Target, a class B acid phosphatase from Gammaproteobacteria: MLGKITRQLIDMHVRRGDAIFFVTGRSPTKTETVSKTLADNFHIPATNMNPVIFAGDKPGQNTKSQWLQDKNIRIFYGDSDNDITAARDVGARGIRILRASNSTYKPLPQAGAFGEEVIVNSEY

Starting design, an 82-residue minibinder: SDKDRLDKVIDILDKYGLDDAKEAFKKIRDNGVDKLSKSERKVLEDIPGSKLPDKALAIVLILIIELGIWEIHIAVANKSSQ

Predicted complex (target, then binder):
């Protein structure tokens, strides 16, 4: 998901005063270091930044909908169908980020399949 | 350049004995990220859980972010205030 338009999205949300969360499927490790690295790299003020979310950090993993609801997420940028449906299940906007046509993650999802907003030229 | 970034990641991974990750990054450098298998991509996703010291981890994370090869998503909520 960290594609060419990511800095633009983050800058827009910082200007809006939004709370920004980065979400990864990685196992939890060094949360403060990872969070600080992301905030520094994207120039995110402390008032907008939140600790990174490690989505695979619990045995018997909660669904995407659970952490989206727990954090009161308004917008979720995702590339998979499940990213979009999980956001919608909690009343949040799921916005589609594109996979490159040569991605090894097959099958490629059909962007716009749920009538969701799609960010063109967002391929990573 | 992307090659210079990849070489720097490879050197760091070599220094700390992360051989599987090192070989995956060599494959990216030589053949492109689109040639990685699913299991090789998992190796890349596990790097922050590795034996890297905090400073080395931060450098590697910045490089893989700049290379556009780390899968991470953005979620947004209304700002909470104290």
């Amino acid at each position: 998901m960290l594609g060419k338009i990511t800095r633009q999205l983050i800058d827009m949300h910082v200007r809006r005063g939004d709370a920004i969360f980065f979400v990864t499927g990685r196992s939890p490790t060094k949360t403060e270091t990872v969070s600080k690295t992301l905030a520094d790299n994207f120039h995110i003020p402390a008032t907008n930044m939140n600790p990174v979310i490690f989505a695979g950090d619990k045995p018997g993993q909660n669904t995407k909908s659970q952490w989206l609801q727990d954090k009161n997420i308004r917008i979720f940028y995702g590339d998979s169908d499940n990213d979009i449906t999980a956001a919608r299940d909690v009343g949040a906007r799921g916005i589609r980020i594109l996979r490159a046509s040569n991605s090894t993650y097959k099958p490629l999802p059909q962007a716009g399949a749920f009538g969701e907003e799609v960010i063109v030229n967002s391929e990573y | 350049s992307d090659k210079d970034r990849l070489d720097k990641v490879i050197d760091i991974l070599d220094k700390y004995g992360l051989d599987d990750a090192k070989e995956a990054f060599k494959k990216i450098r030589d053949n492109g990220v689109d040639k990685l298998s699913k299991s090789e991509r998992k190796v890349l996703e596990d790097i922050p859980g590795s034996k890297l010291p905090d400073k080395a981890l931060a450098i590697v994370l910045i490089l893989i972010i700049e290379l556009g090869i780390w899968e991470i998503h953005i979620a947004v909520a209304n700002k909470s205030s104290q």

The binder's strand, residues 72–77, paired with target strands on either side, at A19–V23 and R74–Y77. Its fourth helix lay against target K30–N41, while its third helix and the following loop approached target R26 and T29. All structures and binding outcomes here came from computational prediction, not measurement. Each mutant was built on, and compared with, the best design so far, the incumbent.

The L36V/A75I mutant showed essentially unchanged predicted binding, and the starting design remained the incumbent. Loop residue 36 only grazed target T104 in either form. On the strand, I75 kept its backbone pairing with target F21 and extended its packing to V23 and L68, without evident net benefit.

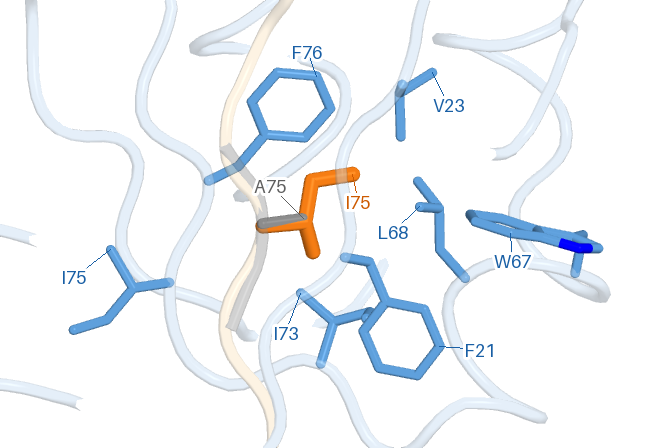
A75I near target F21, V23 and L68, with the old side chain gray, the new one orange and target residues blue. Here and below, any dashes link polar atoms that lie close in one sampled model; a bond that most other predictions lack is treated as absent in the text.

By the model's reckoning, H73I/A75V bound about as well as the incumbent, and it was not retained. Both strand positions kept their backbone hydrogen bonds. Binder I73 added contacts with target V23, K64, G78 and D83, and V75 with V23 and L68. This side of the strand apparently tolerated branched side chains without rewarding them.

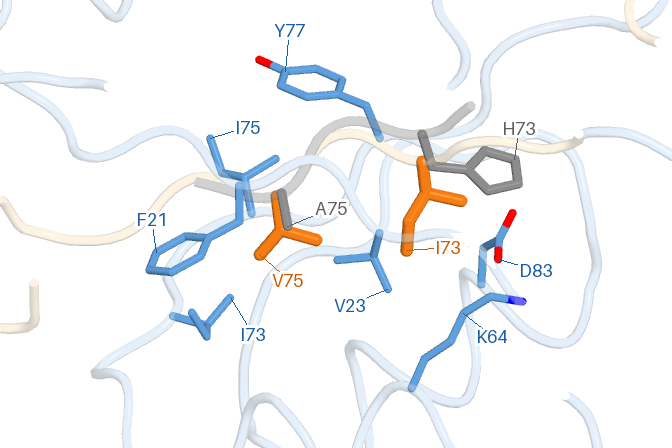
H73I/A75V among target F21, V23, K64 and D83.

S50D was predicted to bind better and became the incumbent. This loop serine had no steady target contact, and the aspartate only brushed target T29 and K30. A negative charge near the lysine may have helped, although no salt bridge appeared. The loop also shifted, with binder I47 and G49 gaining backbone hydrogen bonds to target R26 and K30.

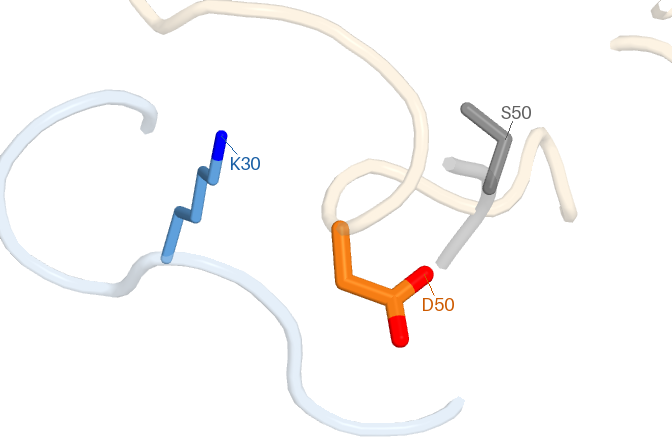
S50D near target K30, with the old binder laid onto the new pose.

L36V/E45Q looked like a worse binder in the prediction. Residue 36 had no steady target contact, and Q45, in the third helix, kept the backbone hydrogen bond to target R26. Binder I65 lost its packing against target L38 and F42, but neither substitution could be singled out as the cause.

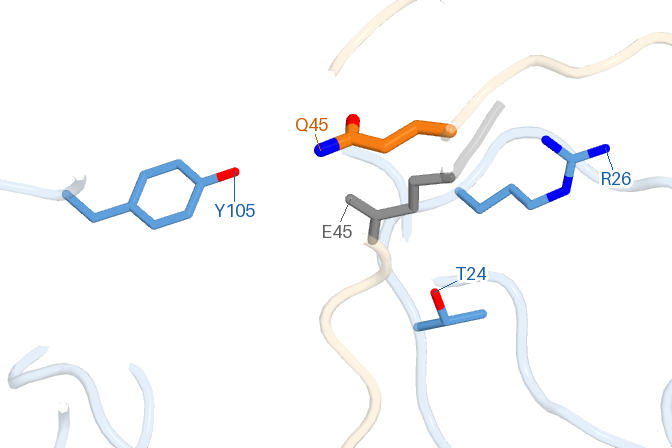
E45Q near target T24, R26 and Y105.

The V76W mutant showed poorer predicted binding. The strand valine had packed against target H13 and D18. Tryptophan kept the backbone pairing, hydrogen-bonded to H13 and reached L9, I10, I20, I75 and Y77. The large ring may have crowded this space between the target's helix and sheet.

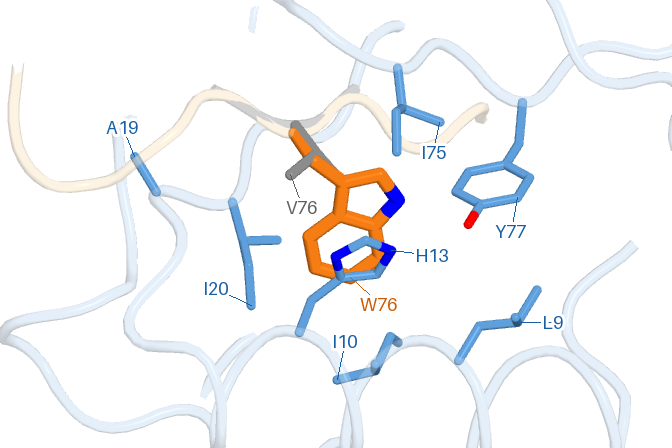
V76W among target L9, I10, H13, I20 and Y77.

By the model's reckoning, R41V/P53D was a weaker binder than the incumbent. In the third helix, V41 packed on target T104, whereas the arginine had skimmed Y105. Loop residue 53 stayed at the fringe of target K30. Binder W70 lost its hold on target T24, but the contacts did not reveal which substitution was responsible.

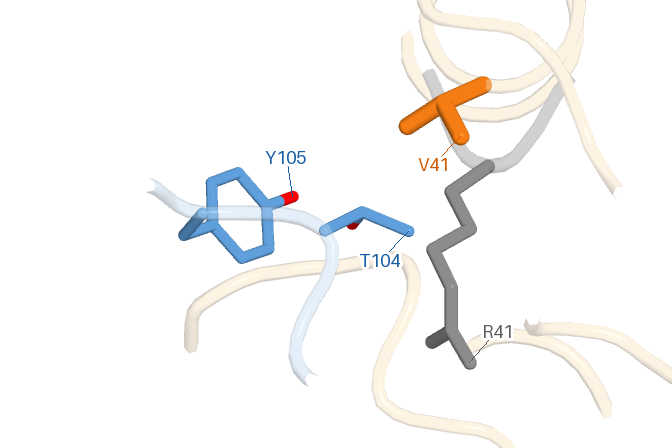
R41V beside target T104 and Y105.

Relative to the incumbent, L57I was predicted to bind far worse. Both isomers packed on target K30 from the fourth helix, but binder L61 and I65 lost their contacts with target V34 and F42. Isoleucine branches closer to the backbone and suits helices less well, which may have disturbed the seating of this helix.

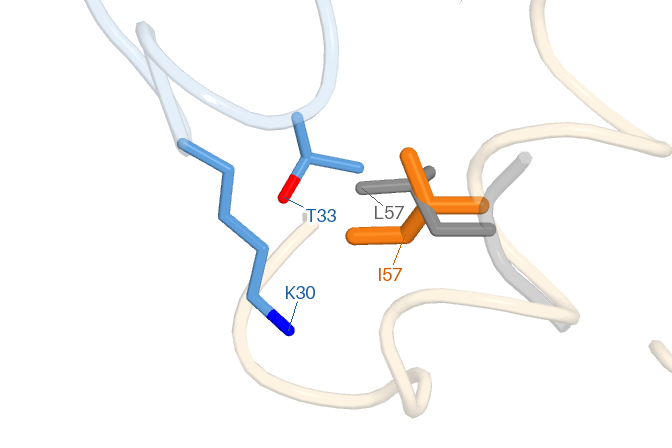
L57I beside target K30 and T33.

G49L looked like a better binder in the prediction and was carried forward. The loop glycine had made a backbone hydrogen bond to target K30, whereas leucine packed on T29. Binder E45 also gained a salt bridge to target R26, and D54 a hydrogen bond to T33. A moderately sized hydrophobic side chain may have settled the loop against the target.

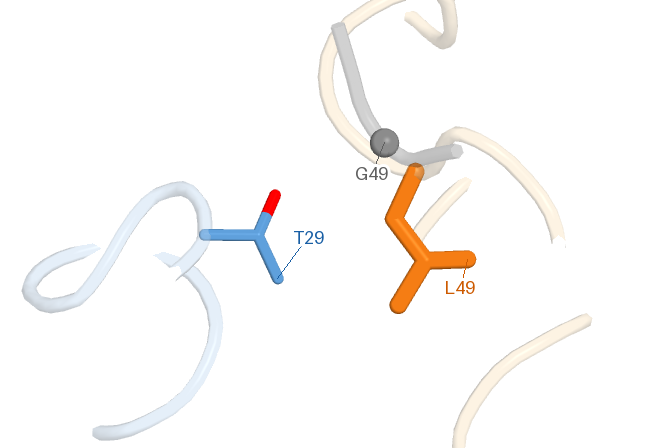
G49L beside target T29.

The E45D/E71D mutant showed poorer predicted binding. Both substitutions kept the charge but shortened the side chain. Residue 45 traded its salt bridge and packing with target R26 for a backbone hydrogen bond. Loop residue 71 kept its backbone bond to target T24 and remained near the like-charged D79, though no longer near D83. Their separate effects were unresolved.

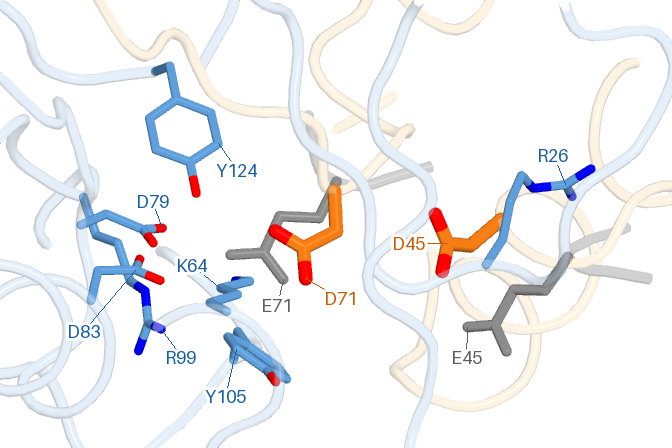
E45D/E71D near target R26, D79 and D83.

By the model's reckoning, I69F/K79L was a stronger binder, and it became the incumbent. Loop residue 69 had no steady target contact in either form. Just beyond the strand, L79 gave up the lysine's contacts with target T47 and packed along G17, D18 and A19. That nonpolar packing was a plausible contributor, but F69 could have acted indirectly, and neither substitution was tested alone.

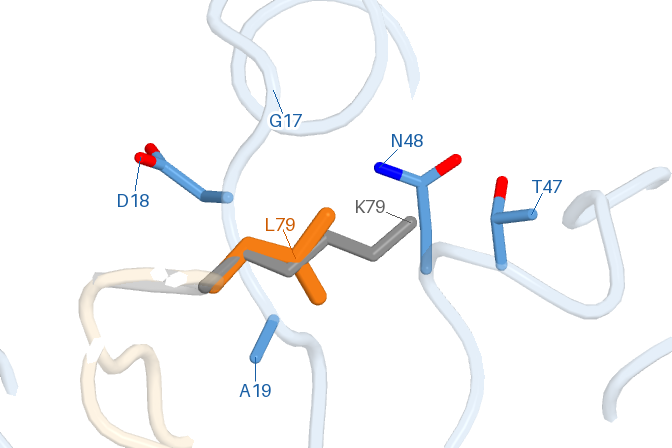
K79L near target G17, D18, A19 and T47.

Relative to this incumbent, L49Y was predicted to bind far worse. Here the leucine only lightly touched target T29 and K30. Tyrosine made a backbone hydrogen bond to K30 but no side-chain packing, and binder H73 lost its hydrogen bond to target D83. The loop seemed to accommodate leucine better than a bulky aromatic ring.

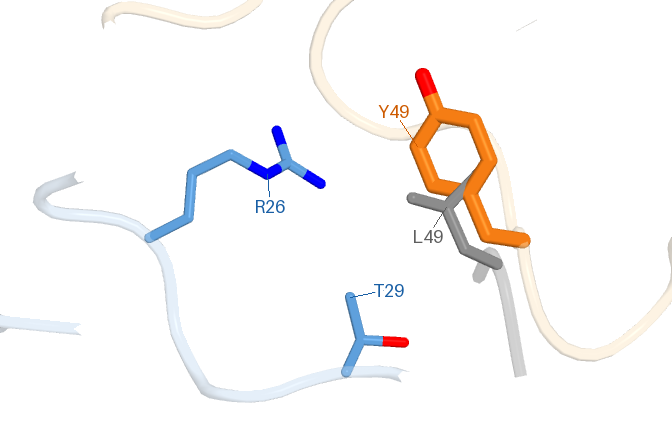
L49Y near target R26 and T29.

V76L looked like a worse binder in the prediction. Leucine kept the valine's contacts and added target I20, I75 and Y77, while binder N78 lost its hydrogen bond to target R74. As with tryptophan, more contact did not help, suggesting that the compact, strand-favoring valine fitted best.

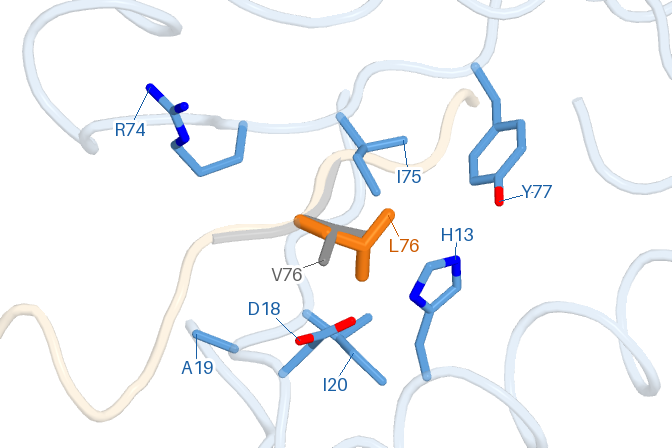
V76L among target H13, D18, I20, I75 and Y77.

The I72F mutant showed much poorer predicted binding. At the start of the strand, isoleucine had packed on target M1, F22 and L38. Phenylalanine kept the latter two and exchanged M1 for T24 and V52. With no changes seen elsewhere, the rigid ring probably fitted this hydrophobic pocket poorly.

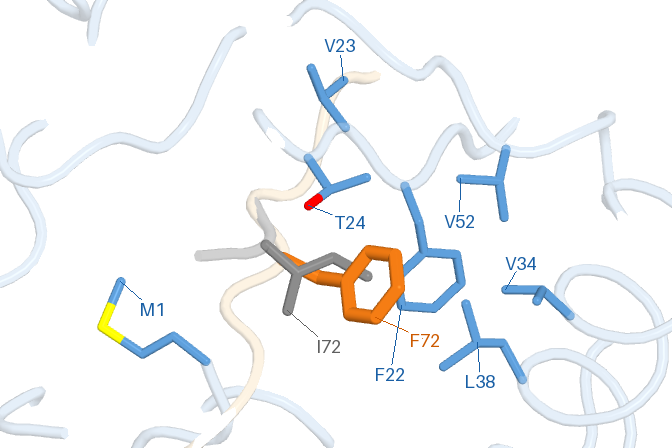
I72F among target M1, F22, T24, L38 and V52.

By the model's reckoning, L57R was a far weaker binder than the incumbent. Leucine had packed on target K30 and T33, but arginine scarcely reached T33. Binder L52 and D54 also lost their polar bonds to these residues. Repulsion from K30 may have contributed, although the isoleucine result suggested that leucine's shape mattered too.

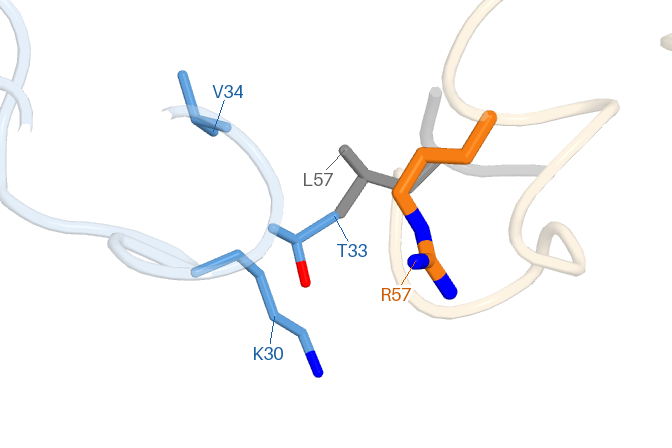
L57R near target K30, T33 and V34.

Relative to the incumbent, I65Q/A77L was predicted to bind far worse. In the fourth helix, Q65 still touched target L2, but brought a polar amide to a hydrophobic contact. On the strand, L77 kept its backbone pairing with target A19 while its packing moved from I73 to N72. Either substitution could have carried the cost.

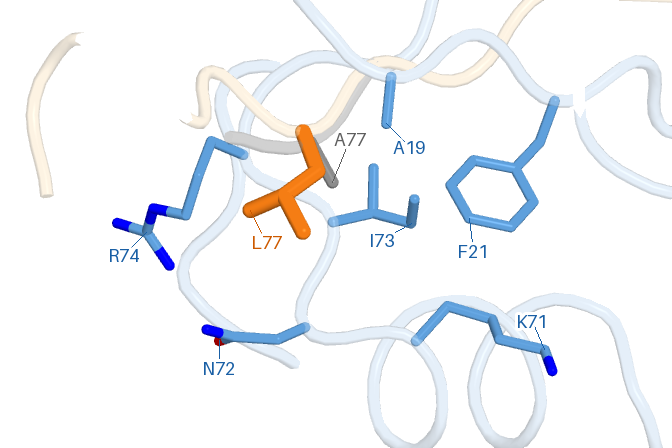
A77L near target A19, N72 and I73.

In the prediction, E45T looked neither better nor worse than the incumbent, which was kept. Threonine replaced the salt bridge to target R26 with a backbone hydrogen bond, and binder D46 lost its bridge to R26 as well. These ion pairs therefore seemed dispensable, so charge pairing at position 45 was an unconvincing explanation for the earlier results.

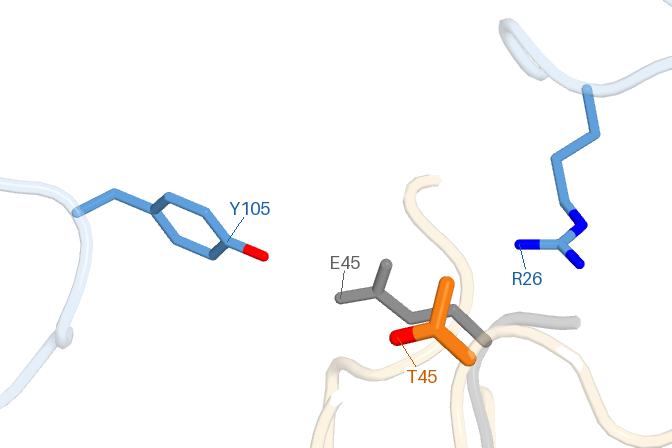
E45T near target R26 and Y105.

The I65N mutant showed much poorer predicted binding. Asparagine lost the packing on target L2 and made only glancing contact with N41 and F42. Binder L57 and W70 also lost contacts with target T33 and T29. Consistent with the glutamine double mutant, this helical position appeared to need a hydrophobic side chain.

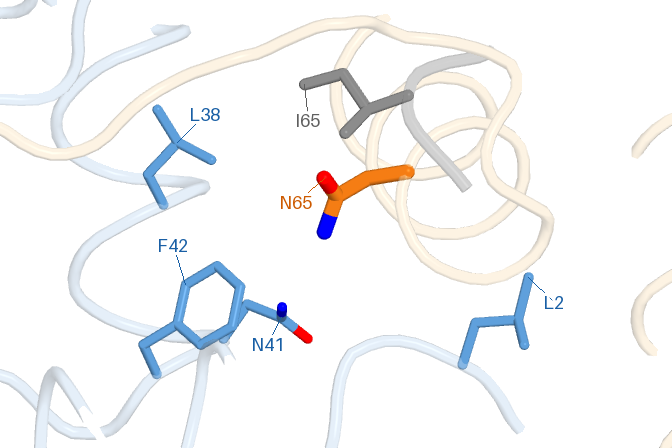
I65N among target L2, L38, N41 and F42.

The best design overall was G49L/S50D/I69F/K79L, which had a confidently modelled interface and was predicted to bind far better than the starting design.

Final sequence: SDKDRLDKVIDILDKYGLDDAKEAFKKIRDNGVDKLSKSERKVLEDIPLDKLPDKALAIVLILIIELGFWEIHIAVANLSSQ

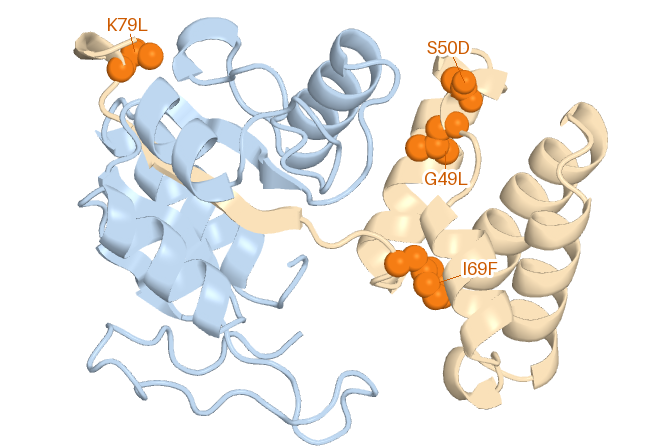
The final complex, with the target pale blue, the binder pale orange and side chains that differ from the start as orange spheres.

For this target, the predictions favored a binder strand paired with both target strands and a helix packed along target K30–N41. The most sensitive binder positions preferred aliphatic side chains of a particular shape: leucine at 57 against target K30 and T33, isoleucine at 65 against L2, isoleucine at 72 against F22 and L38, and valine at 76 against H13 and D18. Predicted gains came from the binder's loops, with leucine at 49 and aspartate at 50 near target T29 and K30, and with F69 and L79 as a pair. Added packing at 73 and 75 brought no net advantage, and salt bridges to target R26 appeared optional. The predictions argued against aromatic rings at 49 and 72, larger side chains at 76, a polar amide at 65, and either isoleucine or arginine at 57.